# Fitting an antibody to an MbtH-like protein

How does a binder cover a surface where greasy side chains lie among charges and exposed backbone? Burying the former can pay, but polar groups that lose their water need new partners. Here the surface belongs to an MbtH-like domain-containing protein, and the binder is an antibody Fv with a heavy chain (HC) and a light chain (LC).

Target: MSDSEDSETIFRVVVNHEEQYSIWPATRDLPLGWRAEGTEGTRAACLQHIEKVWTDMRPLSLRQAMDGQGGQ

Starting antibody: VH: EVQLVQSGAEVKKPGESLKISCKGSGYDITDDFMGWVRQMPGKGLEWMGFIFPRAGRANYAPSFQGQVTISADKSISTAYLQWSSLKASDTAMYYCARIRLVDAYRLLESWGQGTLVTVSS VL: DIQMTQSPSSLSASVGDRVTITCRASQSINNFLAWYQQKPGKAPKLLIYAASSLQSGVPSRFSGSGSGTDFTLTISSLQPEDFATYYCQQDYKFPMTFGQGTKVEIK

All structures and binding changes here are computed by a model, not measured. Numbering is sequential along each chain, and residues without HC or LC belong to the target. Each candidate is compared with the parent, the best design so far.

## 1. HC 50

What follows from F to L at HC position 50, in CDR-H2? The mutation is predicted to improve binding, and this candidate becomes the parent. The phenylalanine rests against W54 and M57, whereas leucine only grazes M57, and LC F94 loses L62. Lost contacts do not explain a gain, though a smaller side chain may ease crowding.

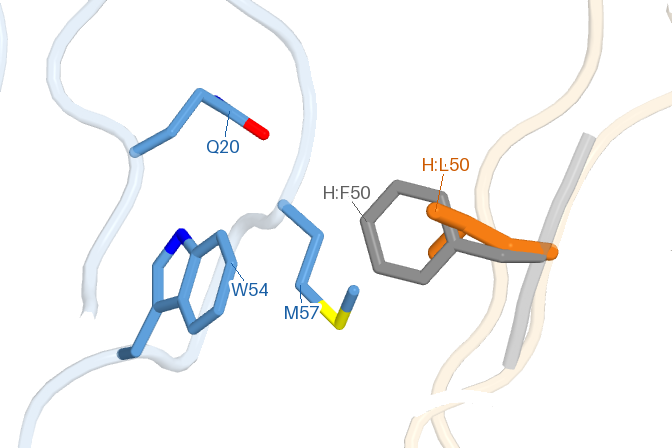
F to L at HC 50 near Q20, W54 and M57, with the old side chain gray, the new one orange and target residues blue. Dashes in these pictures mark polar contacts in a single prediction; the discussion ignores those that don't recur across predictions.

## 2. HC 54 and LC 94

How about R to K at HC position 54 with F to S at LC position 94? The predicted effect is strongly negative. In the parent, HC R54 lies against L47 and E51, and LC F94 against P59. Lysine keeps the charge while serine gives up a ring, but the model cannot place this candidate reliably, and neither mutation is isolated.

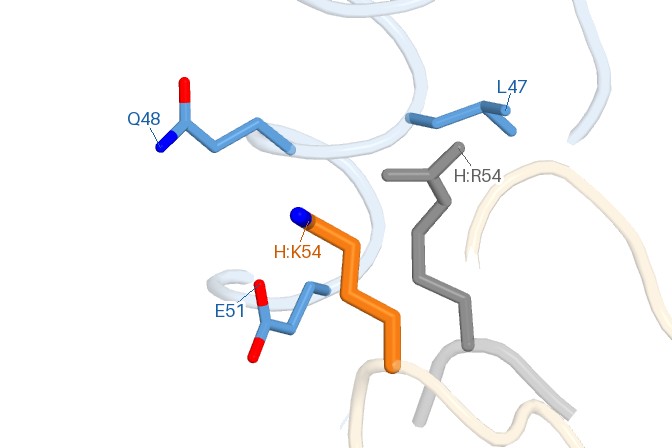
R to K at HC 54, with L47, Q48 and E51.

## 3. HC 57 and 102

Do R to F at HC position 57 and V to Y at HC position 102 suit the site? By the model, the candidate is much less likely to bind, and its pose is uncertain. HC R57 hydrogen-bonds to the backbone of E51 and W54, which phenylalanine's side chain cannot do. Tyrosine also adds bulk where HC V102 meets I23. Either could matter.

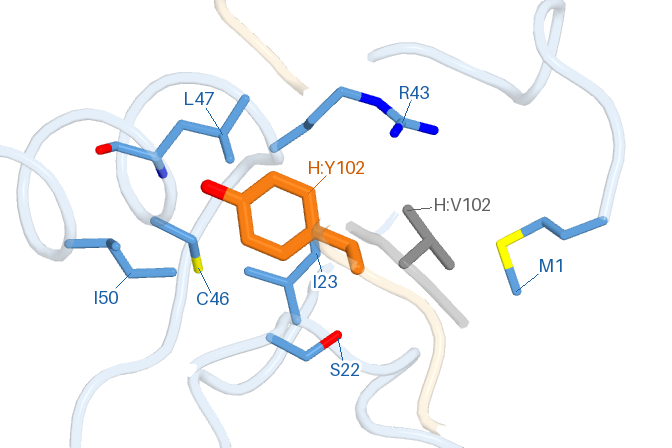
V to Y at HC 102, laid onto the parent's pose, with M1, S22, I23, R43, C46, L47 and I50.

## 4. HC 55 and 102

What if we combine A to L at HC position 55 with V to G at HC position 102? This is predicted to impair binding severely. Leucine reaches E51, W54 and M57, where alanine only brushes E51, but glycine gives up valine's packing on I23. HC F52 loses I50, and HC R57 trades its backbone bonds to E51 and W54 for one to T55. The added contacts, including a salt bridge from HC R54 to E51, apparently cannot compensate.

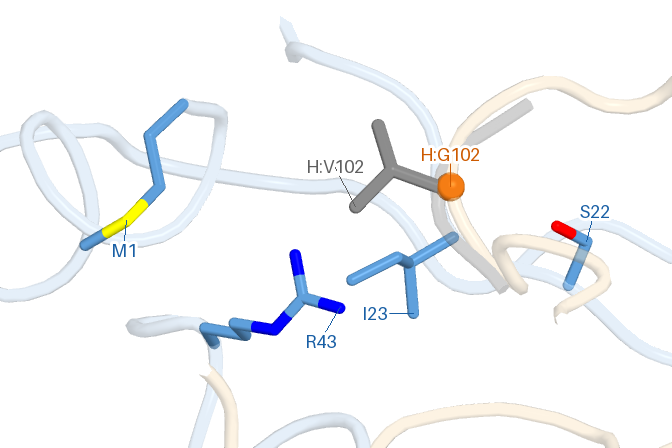
V to G at HC 102, with M1, S22, I23 and R43.

## 5. HC 57 and 101

Where do R to E at HC position 57 and L to M at HC position 101 lead? The predicted effect is sharply negative, with no dependable pose. Glutamate cannot donate arginine's hydrogen bonds and may repel E51. Methionine replaces a leucine that nestles against S22, I23 and L47 and bonds backbone to backbone with I23. Charge reversal is a plausible cause, but it is not tested alone.

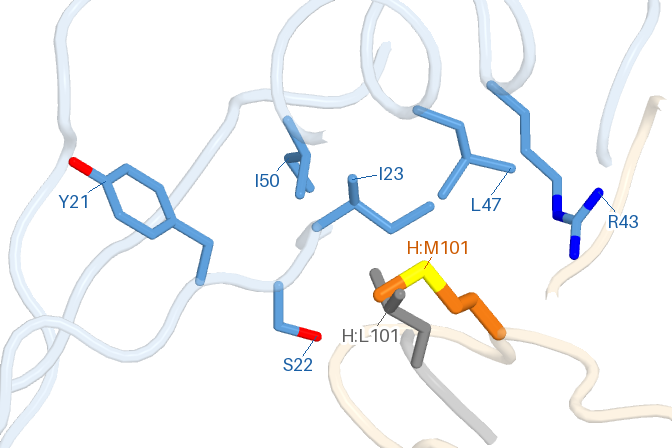
L to M at HC 101, with Y21, S22, I23, R43, L47 and I50.

## 6. HC 55 and 104

What comes of A to R at HC position 55 and A to L at HC position 104? The model makes this candidate far less likely to bind and finds no convincing placement. HC A55 sits at the edge of E51, while HC A104 fits against P31 and W34, with a backbone hydrogen bond to W34. Either larger replacement may exceed the room available.

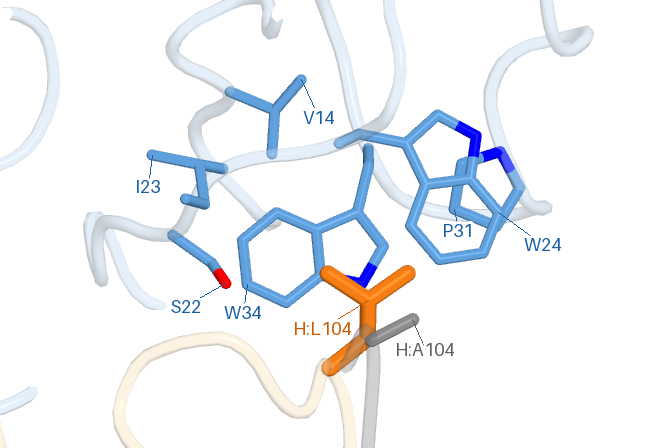
A to L at HC 104, with V14, S22, I23, W24, P31 and W34.

## 7. HC 100

Does R to P at HC position 100, in CDR-H3, matter? Predicted binding is essentially unchanged, so the parent stays. Neither residue holds a steady target contact, although LC F94 regains L62. The loop appears to tolerate both the lost charge and a more constrained backbone here.

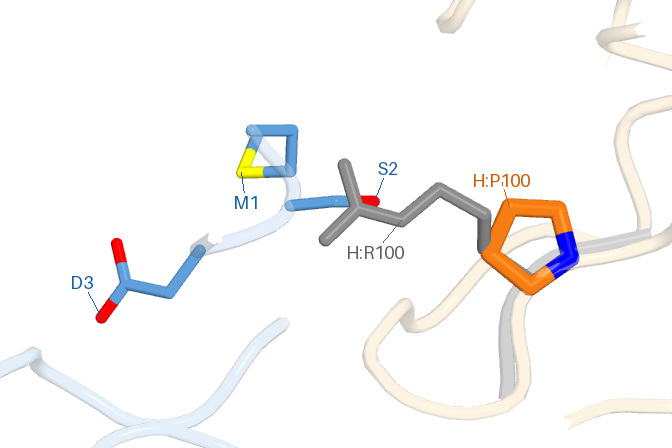
R to P at HC 100, with M1, S2 and D3.

## 8. HC 59

What does N to D at HC position 59 do? It is predicted to impair binding greatly. Aspartate still touches M57, and LC F94 picks up L62, but the hydrogen bond to the M57 backbone disappears. Asparagine's amide can donate to a carbonyl, while a carboxylate cannot. The likely lesson is that matching shape is not enough here.

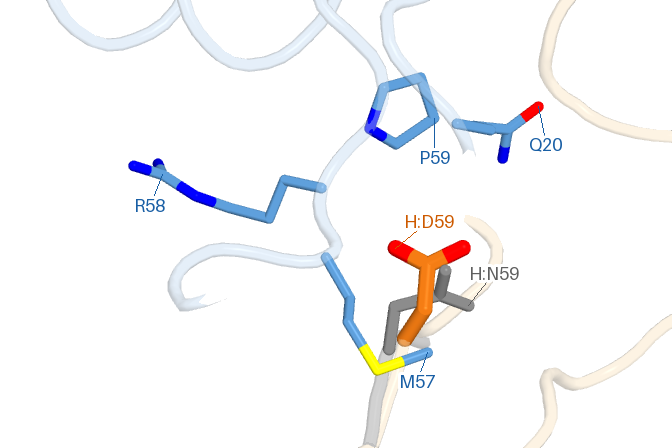
N to D at HC 59, with Q20, M57, R58 and P59.

## 9. HC 50 and 101

What about L to Y at HC position 50 and L to W at HC position 101? The predicted effect is heavily negative, and the complex cannot be modelled with confidence. Tyrosine returns a ring to the spot beside M57, and tryptophan must fit where leucine meets S22, I23 and L47. Crowding at either position is possible.

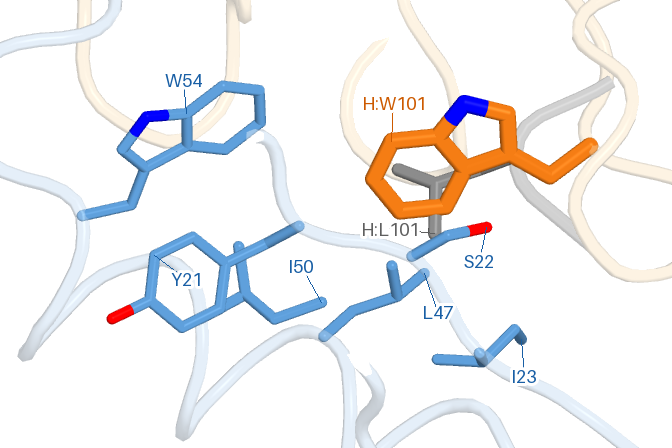
L to W at HC 101, with Y21, S22, I23, L47, I50 and W54.

## 10. HC 98

How does R to Y at HC position 98 fare? The candidate is less likely to bind, by the model. Neither residue steadily touches the target, yet HC L101 loses its packing and backbone bond with I23. Salt bridges appear from HC D32 to R43 and HC R54 to E51. Arginine at the base of CDR-H3 may therefore help position the loop.

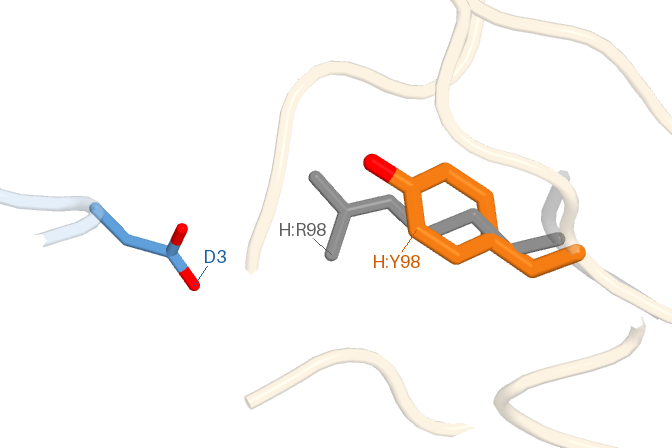
R to Y at HC 98, with D3.

## 11. HC 27 and 54

What happens with Y to F at HC position 27 and R to I at HC position 54? The pair is predicted to impair binding badly, leaving no trustworthy pose. HC Y27 has no stable target contact, though its hydroxyl might support CDR-H1. Isoleucine puts a chain that branches near the backbone beside L47 and E51. Their effects cannot be separated.

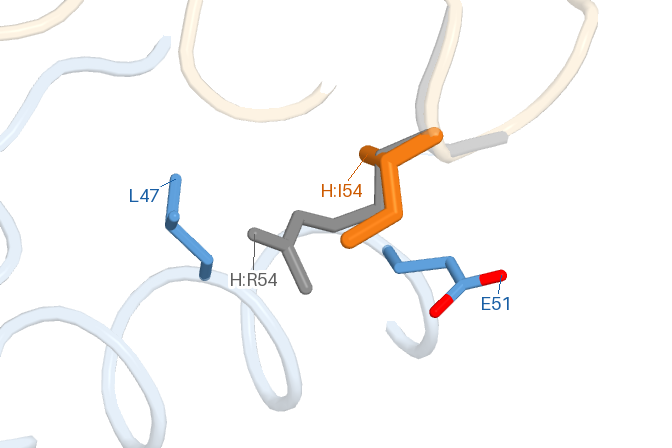
R to I at HC 54, with L47 and E51.

## 12. HC 54

And R to L at HC position 54, alone? The predicted effect is about neutral, and the parent is kept. Leucine lies against L47 and E51 just as arginine does, so positive charge seems dispensable. The losses with lysine and isoleucine may thus reflect their shapes or their companion mutations.

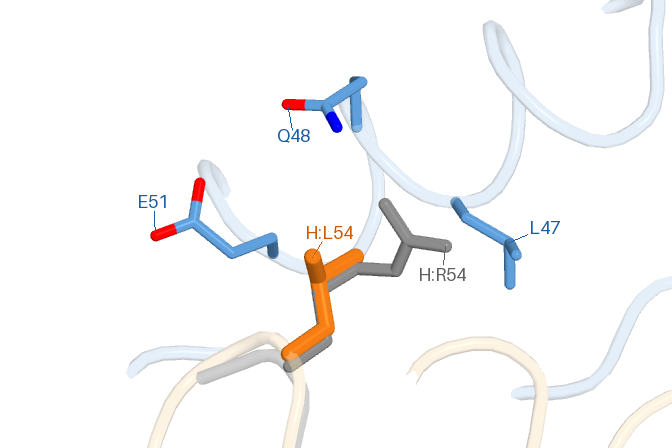
R to L at HC 54, with L47, Q48 and E51.

## 13. HC 52 and 102

What do F to W at HC position 52 and V to M at HC position 102 bring? This candidate is about as likely to bind, by the model, and is not carried forward. Tryptophan keeps I50 and M57 and adds E51, while methionine keeps I23 and adds F11. LC F32 gains W34, but HC D103 loses its backbone bond to S22. Gains and losses may cancel.

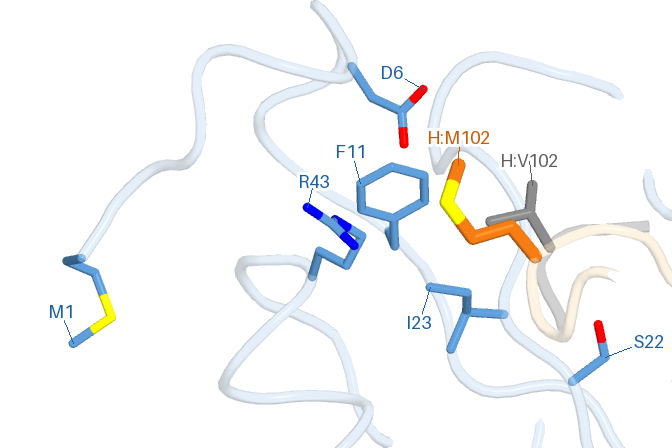
V to M at HC 102, with M1, D6, F11, S22, I23 and R43.

## 14. HC 33 and LC 96

What is the effect of F to L at HC position 33 with M to L at LC position 96? Together they are predicted to improve binding, giving a new parent. HC 33, in CDR-H1, leaves W54 and only skims M57, and LC 96 has no lasting target contact either way. HC L50 now meets M57, HC F52 reaches E51, and HC D103 bonds backbone to backbone with I23. HC L101 loses packing on S22 and I23, as does LC F94 on P59. The pair may let the interface settle differently.

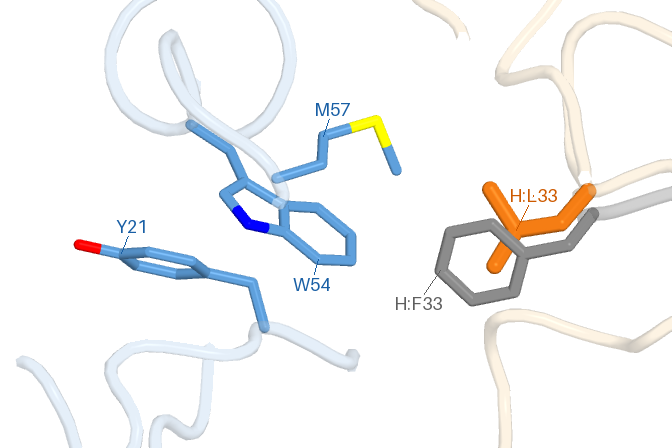
F to L at HC 33, with Y21, W54 and M57.

## 15. HC 104 and LC 30

What of A to V at HC position 104 and N to I at LC position 30? The predicted effect is positive, and both join the parent. Valine keeps P31 and W34 and also reaches W24, while isoleucine offers L32 a nonpolar neighbor in place of an amide. HC R57 and LC F94 gain M57 as HC L50 loses it. Better hydrophobic matching is plausible, though the credit cannot be divided. The earlier loss with leucine at HC 104 may reflect its length or the accompanying arginine.

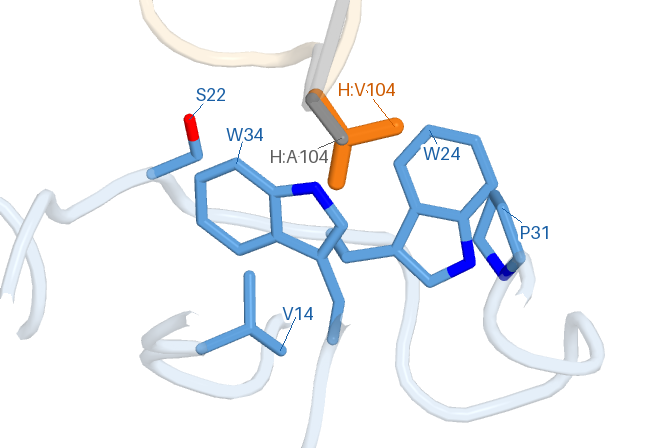
A to V at HC 104, with V14, S22, W24, P31 and W34.

## 16. HC 52 and 105

How do F to H at HC position 52 and Y to L at HC position 105 compare? The candidate is far less likely to bind, by the model. The smaller, more polar histidine keeps M57 but loses I50 and E51, and leucine loses tyrosine's contact with P31. HC L33 and HC L50 gain M57, but HC R57 slips off it, HC N59 loses its hydrogen bond, and LC F32 leaves W34. Either lost ring may have braced its neighbors.

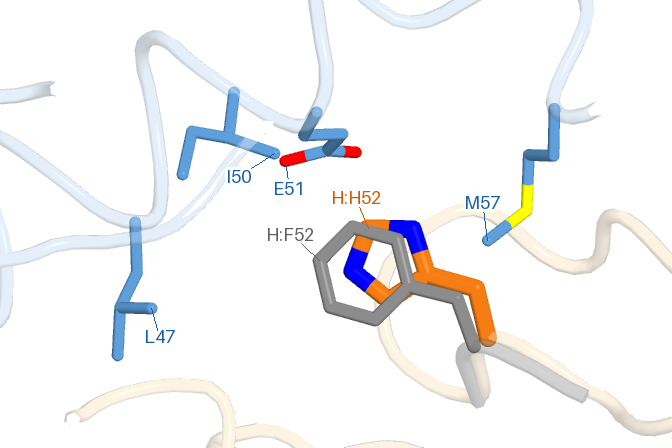
F to H at HC 52, with L47, I50, E51 and M57.

## What does this target want?

The best design is candidate 15, predicted to bind far better than the start, with a confidently modelled interface. It carries HC L33, L50 and V104, and LC I30 and L96.

Final antibody: VH: EVQLVQSGAEVKKPGESLKISCKGSGYDITDDLMGWVRQMPGKGLEWMGLIFPRAGRANYAPSFQGQVTISADKSISTAYLQWSSLKASDTAMYYCARIRLVDVYRLLESWGQGTLVTVSS VL: DIQMTQSPSSLSASVGDRVTITCRASQSIINFLAWYQQKPGKAPKLLIYAASSLQSGVPSRFSGSGSGTDFTLTISSLQPEDFATYYCQQDYKFPLTFGQGTKVEIK

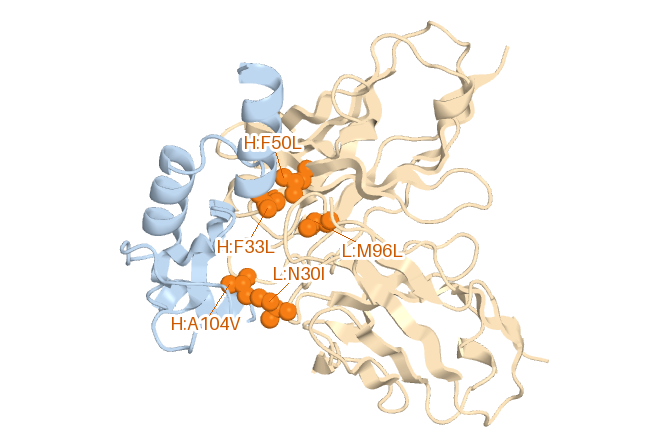
The final complex, with the target pale blue, the binder pale orange and the changed side chains as orange spheres.

The predictions favor hydrogen-bond donors facing the target backbone: asparagine at HC 59 for M57 and, less directly tested, arginine at HC 57 for E51 and W54. They favor a large aromatic at HC 52 over I50 and M57, with the smaller leucine nearby at HC 50 and perhaps HC 33. HC 54 accepts arginine or leucine.

CDR-H3 holds the target strand through backbone bonds from HC L101 and D103 to I23, with HC R106 bonding to Y21 and S22. Here the predictions favor keeping HC R98 and using moderate nonpolar side chains at HC 101, 102 and 104. HC V104 and Y105, with LC I30 and F32, cover the patch formed by W24, P31, L32 and W34.

The clearest things to avoid are aspartate at HC 59 and tyrosine at HC 98. Enlarging HC 55 or 101, replacing HC R57, and putting glycine or tyrosine at HC 102 also look unfavorable in the model, though only paired mutations support those warnings.